User: The target is a class I SAM-dependent methyltransferase from Sphingomonadales.

Target sequence: MRLVPAEWKTLAEFLYLQRVTGFTVPPDIYFAGAEDAFRERLSRSRSYLEYGSGSSTLHAARAGVPTVSVEADRYFARAVRALLPAEAPVRFAEPDIGLTLGLCRPYNTTPTPRRMRRWARYVQAPWALLDGFPDFILTDGRFRLACMLEAVRRARAGGHRATLMCDDYVNRPRYHGIESHAGPPHIVGRAAFFEIGPDDTRPAITVEMVHAALADWY

Starting binder: QLTKKERLQEFKKLLIDFFTQLGDKKSLELAERLKKGDPTDKDIEDFFEAFAEHGAKFLDFLEERE

Co-folded model of the target and the binder:
Amino acid sequence: MRLVPAEWKTLAEFLYLQRVTGFTVPPDIYFAGAEDAFRERLSRSRSYLEYGSGSSTLHAARAGVPTVSVEADRYFARAVRALLPAEAPVRFAEPDIGLTLGLCRPYNTTPTPRRMRRWARYVQAPWALLDGFPDFILTDGRFRLACMLEAVRRARAGGHRATLMCDDYVNRPRYHGIESHAGPPHIVGRAAFFEIGPDDTRPAITVEMVHAALADWY
Amino acid sequence: QLTKKERLQEFKKLLIDFFTQLGDKKSLELAERLKKGDPTDKDIEDFFEAFAEHGAKFLDFLEERE
């Protein structure tokens, strides 16, 4: 990777922020108009899974909802964890997907077989920490199509019902392949909400399909 | 939870290890300067120059240690 001097300065400043200064976590959730829908659905949840930690983690903790939160940047996870009460029912999955930069973007985005095996840790990490199937699932991190496919696959295979939310859905066609498996979403603002479960007779999702979707780090 | 001072020491250790691994005279001098306490304005300037020269190697170094 070849950078000009200003780009190296920006990168050095990011690394210092990440590792020394520490991230600031915004106090309020931001879903560009889906905030009330998120709050309402979360308030009815018995078990919440999120891909991507942040303000949503703080909100879930304040609501007292048992939560598993996936965060690939351990420094950002540290910043979020520091703001949680000691008794918060929040567990973090911190998969090692390699060096990540801003917004947990992988440093190297070339989807080689070895790198995709490492990236699979992101999608798979939370499922061992959950005490049953989560009834509300948010994809707001990386690999969102892969994360959505895996959530749908597991819900159908295990006979579980859940609401699956994807932020930044509307203007990102790269995510819309989920609709052939989960049907059309209910749209609020830019976010999609899917009701997933065992009654769905649309084409099945295989582990190979989930793995292939990792090639898109978004 | 690590304090900011502890995080700074952790980051300095990483830089020291990296510059030591590079092994050229300039890099070893930077590693020794980092060991001696708080960085001066000149130290900061020299570290930025080193990032401009070795930044890609530093990112690879970080990725390998994670």

Model: All structures and mutation effects discussed here are computed predictions, not measurements.

User: The first trial is G55D, at a binder loop glycine that grazes the target's W8. Is it predicted to improve or spoil binding?

Model: It is predicted to spoil it badly, and the starting design remains the incumbent. No reliable pose emerges. Aspartate may crowd a charge against a hydrophobic surface, or the loop may need glycine's flexibility.

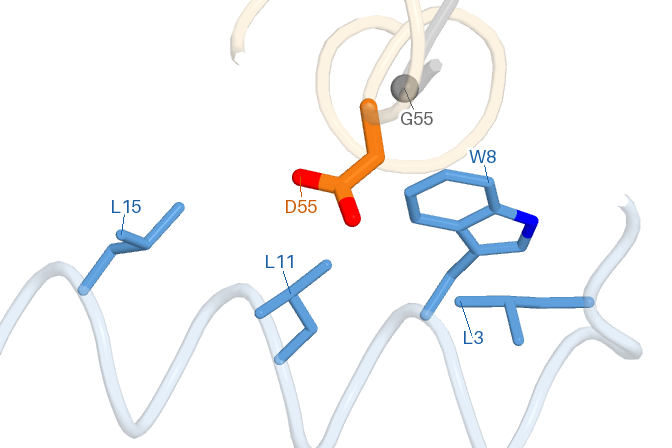
G55D laid onto the earlier pose near target W8, L11 and L15, with the old residue gray, the new one orange and target residues blue. The close-ups each come from a single predicted structure, whose polar contacts are dashed; some don't hold up in repeat predictions, and the text doesn't count them.

User: Binder L2 brushes target R78, while F47 in helix 3 has no consistent contact. Does L2K/F47W compromise predicted recognition?

Model: No, predicted recognition improves, and this becomes the incumbent. K2 makes no lasting contact, but W47 reaches target A12, and binder I44 and F48 now meet target Y16. The larger ring may help seat helix 3, though neither mutation is tested alone.

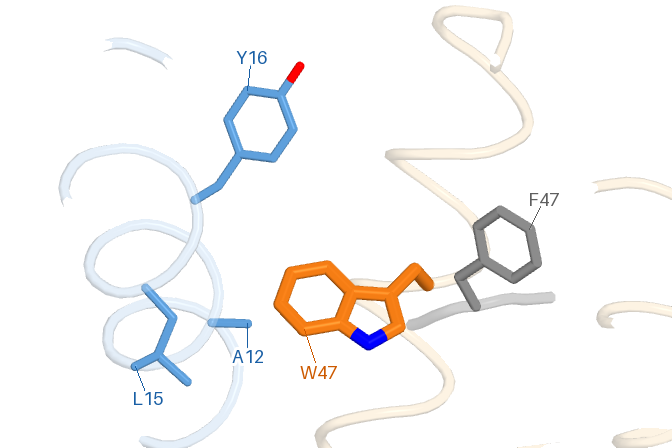
F47W beside target A12, L15 and Y16.

User: In binder helix 4, L59 touches target M1, W8, L11, L99 and Y107, and L62 touches L15, R19 and L99. Would L59M/L62Y likely loosen the hold?

Model: Yes, the modelled hold loosens, so both leucines stay. M59 gives up M1 and L11, while Y62 hydrogen-bonds to R19 but leaves L15. Binder D60 also loses its hydrogen bond to Y107. The new polar contact may not repay the lost packing, but either mutation could be responsible.

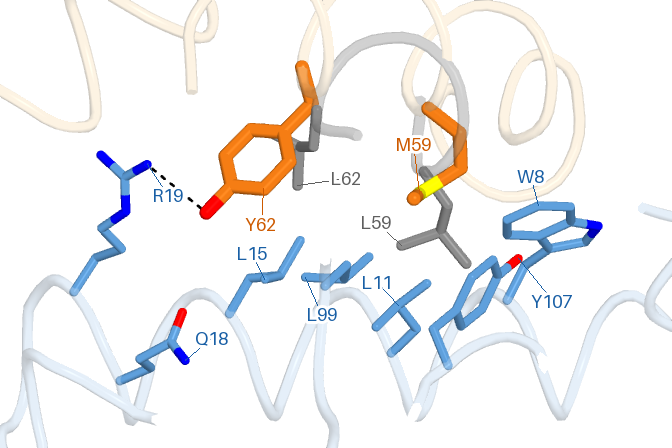
L59M/L62Y among target W8, L11, L15, R19, L99 and Y107.

User: Binder R7, in helix 1, lies against target V20 and hydrogen-bonds to its backbone, close to the like-charged R78. Binder E63, in helix 4, touches L99 and Y107. Is R7V/E63F a predicted improvement over the incumbent?

Model: No, it is a large predicted step backward and is dropped. The binder has no dependable placement. Valine cannot supply arginine's side-chain hydrogen bond, and phenylalanine may fit poorly at 63, but their effects cannot be separated.

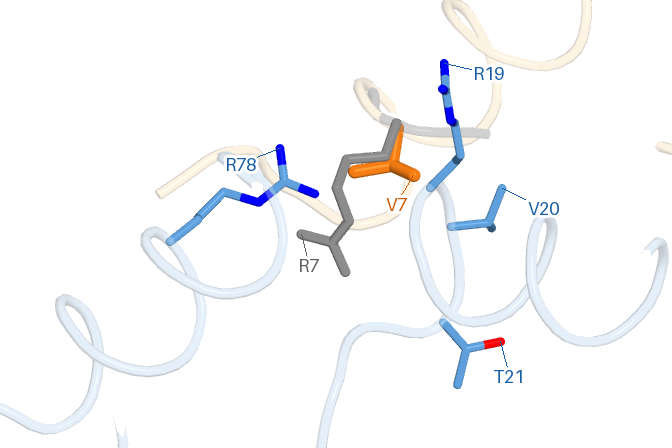
R7V laid onto the earlier pose near target R19, V20, T21 and R78.

User: Back at binder G55, lightly touching target W8, does G55M make a weaker binder in the prediction?

Model: Yes, a far weaker one is predicted, so glycine stays. M55 contacts target W8, L11, A12 and L15, but binder I44 loses Y16, W47 loses A12 and F51 loses W8. Even a hydrophobic side chain here appears to displace helix 3.

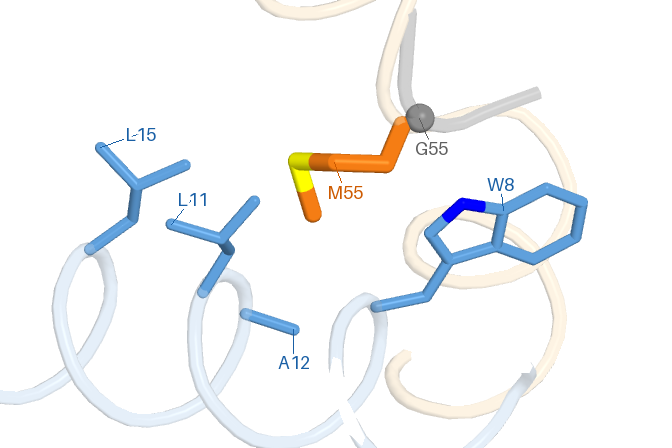
G55M with target W8, L11, A12 and L15.

User: Binder K4, in helix 1, rests on target V20. Does K4A tend to improve or spoil modelled binding?

Model: It tends to spoil modelled binding, and K4 is kept. Alanine makes no stable contact, probably because it lacks the reach of lysine's hydrocarbon stem.

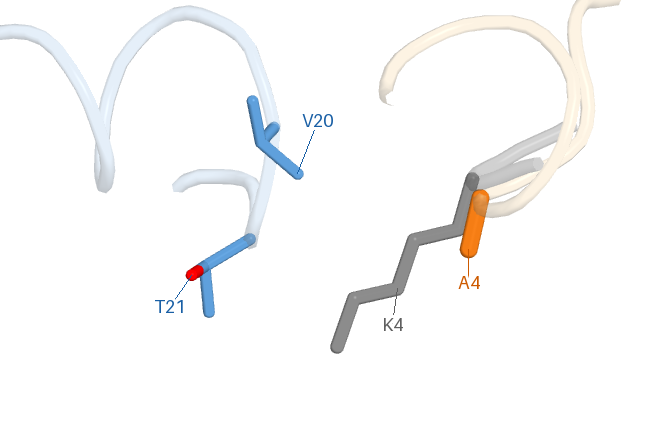
K4A near target V20 and T21.

User: Binder I44, in helix 3, sits against target Y16. Does I44A compromise predicted recognition?

Model: Yes, predicted recognition suffers, so I44 stays. A44 falls short of the target, and binder F48 loses Y16 too. Isoleucine seems both to cover the tyrosine and to support its neighbor's packing.

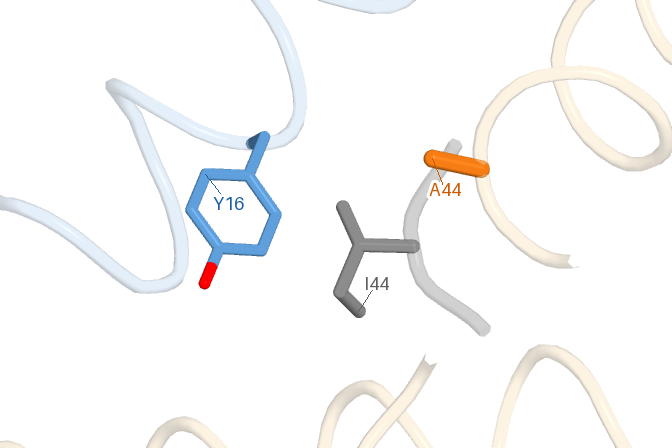
I44A beside target Y16.

User: Binder F51, also in helix 3, contacts target W8, L11, A12 and L15. Would F51M likely compromise the hold?

Model: Unlikely; the predicted hold tightens, making this the incumbent. M51 keeps only A12. Binder A52 gains target K9 and R7 gains R19, while W47 leaves A12, L62 leaves R19 and E45 nears the like-charged E13. These contacts do not clearly explain the gain; perhaps flexible methionine lets the helices settle better.

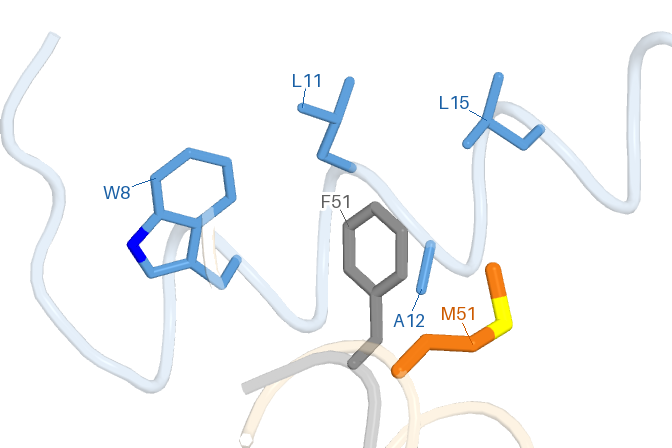
F51M with target W8, L11, A12 and L15.

User: Binder L59 now touches target W8, L11, L99 and Y107. Is L59F expected to improve on the incumbent?

Model: Yes, it is a predicted improvement and is carried forward. F59 retains W8, L11 and Y107 but leaves L99, and binder E49 picks up target K9. A broad nonpolar ring plausibly suits this patch of aromatic and aliphatic side chains.

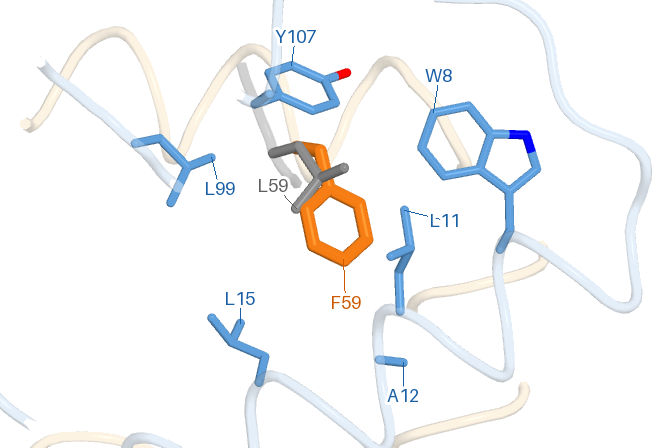
L59F among target W8, L11, L99 and Y107.

User: With binder F59 against target W8, L11 and Y107, does F59H weaken predicted binding?

Model: Yes, predicted binding is weaker, so F59 stays. H59 trades L11 for L99. Binder E63 gains a salt bridge to target R118, but D60 and E63 both lose Y107, and E66 loses its backbone hydrogen bond to R118. The smaller, polar ring probably fills this hydrophobic patch less well.

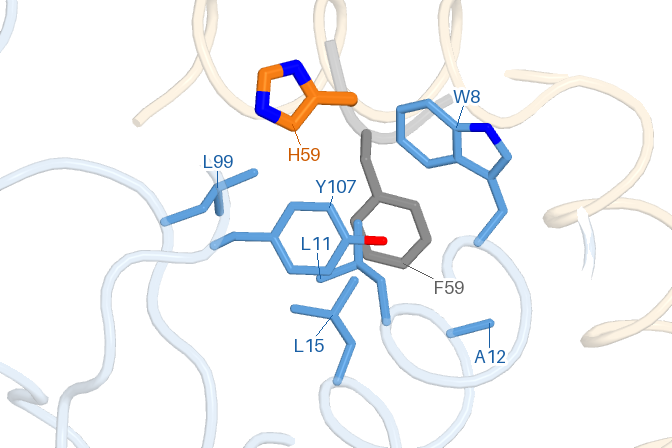
F59H among target W8, L11, L99 and Y107.

User: Binder K4 still leans on target V20. Is K4I predicted to improve or spoil binding?

Model: It seems to do neither in the prediction, and the incumbent stands. I4 only skims V20 and T21. Helix 3 contacts reshuffle: binder W47 gains target A12 and L15, A52 swaps W8 for P5, and E49 leaves K9. Together with K4A, this suggests position 4 needs some bulk more than a charge.

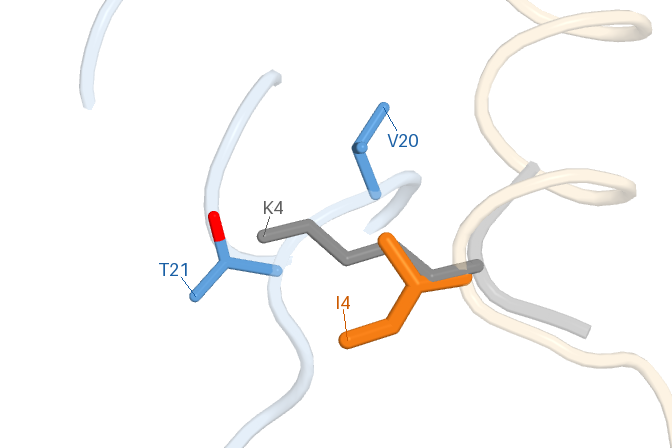
K4I near target V20 and T21.

User: In binder helix 4, L62 contacts target L15 and L99, and E63 contacts L99 and Y107. Does L62P/E63Q compromise modelled recognition?

Model: Yes, modelled recognition is severely compromised, and the pair is discarded. P62 loses touch with the target, Q63 keeps only L99, and binder E66 loses its salt bridge to R19 and backbone hydrogen bond to R118. Binder F59 does gain L15. Proline may disrupt the helix, though E63Q could contribute.

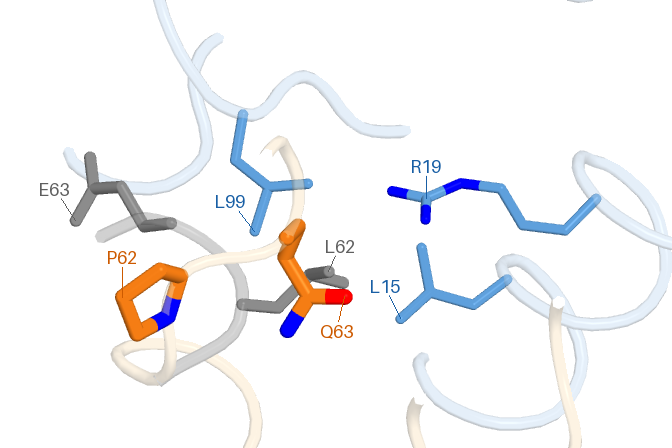
L62P/E63Q near target L15, R19 and L99, with the old binder laid onto the new pose.

User: Would G55Y, replacing the binder glycine that just reaches target W8, likely compromise the hold?

Model: Yes, the predicted hold is far poorer, so G55 remains. Y55 lies against W8 and binder F59 gains L99, but A56 loses W8, D60 its hydrogen bond to Y107, and E63 its contact with L99. Charged, aliphatic and aromatic replacements all fare poorly, suggesting tight space or a backbone shape that needs glycine.

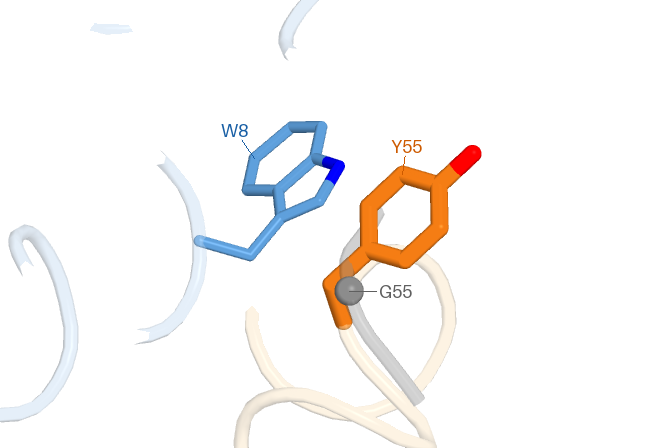
G55Y beside target W8.

User: Binder E49, in helix 3, touches target K9 and forms a salt bridge with it. Is E49A a predicted improvement?

Model: No, it is predicted to be on par, and the incumbent is unchanged. A49 has no regular contact. The bridge may add little because water competes for the charges, or because binder E45 also pairs with K9.

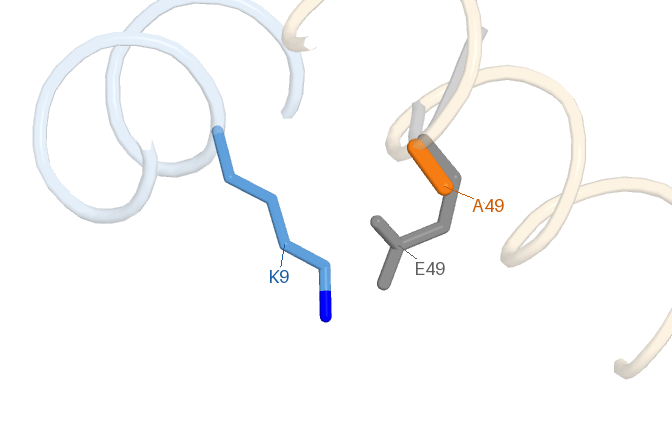
E49A near target K9.

User: Binder E45, in the same helix, forms a salt bridge with target K9 and sits near the like-charged E13. Does E45A make a weaker predicted binder?

Model: No, predicted binding is about the same, and E45 stays. A45 makes no persistent contact, and binder F48 loses K9. Relief from repulsion by E13 may offset the lost attraction, or E49 may suffice.

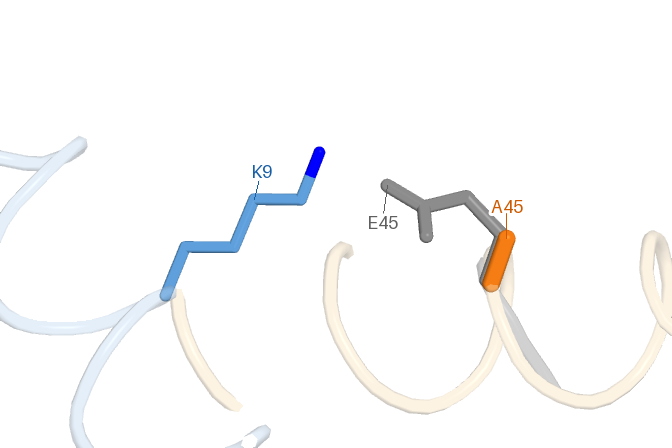
E45A near target K9.

User: Which design is best overall?

Model: The one carrying L2K/F47W/F51M/L59F. It is predicted to bind far better than the start, with a confidently modelled interface.

Final binder: QKTKKERLQEFKKLLIDFFTQLGDKKSLELAERLKKGDPTDKDIEDWFEAMAEHGAKFFDFLEERE

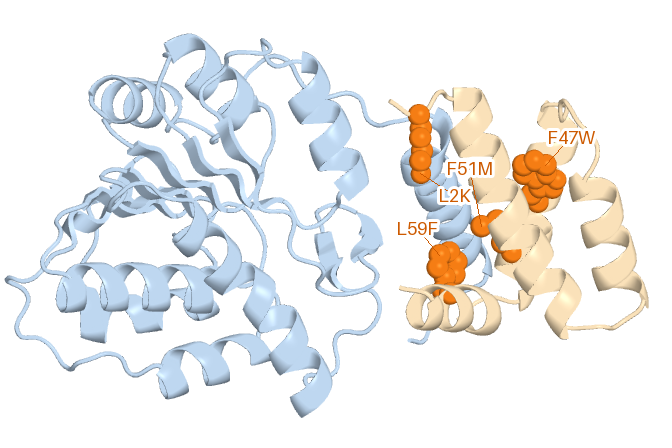
The final complex, with the target pale blue, the binder pale orange and side chains that differ from the start as orange spheres.

User: What does this target want from a binder?

Model: The predictions favor hydrophobic coverage of the target helix running from W8 to V20, extending to loop residues L99 and Y107. On the binder, they prefer phenylalanine at 59 against W8, L11 and Y107, methionine over phenylalanine at 51 against A12, and isoleucine over alanine at 44 against Y16. Position 4, by V20, does as well with isoleucine as with lysine. Binder L8, F11, F48 and F58 add nonpolar contacts but are untested, while K2 and W47 are supported only as a pair.

Polar contacts also feature: binder R7 to the backbone of target V20, D60 to Y107, and E66 to R19 and R118, although none is probed alone. Either binder glutamate facing target K9, E45 or E49, appears individually dispensable.

Above all, the predictions favor keeping glycine at binder position 55. They disfavor histidine at 59, alanine at 4 or 44, and the combinations L59M/L62Y, R7V/E63F and L62P/E63Q. Extra contacts at one position are a poor guide when neighboring residues lose theirs.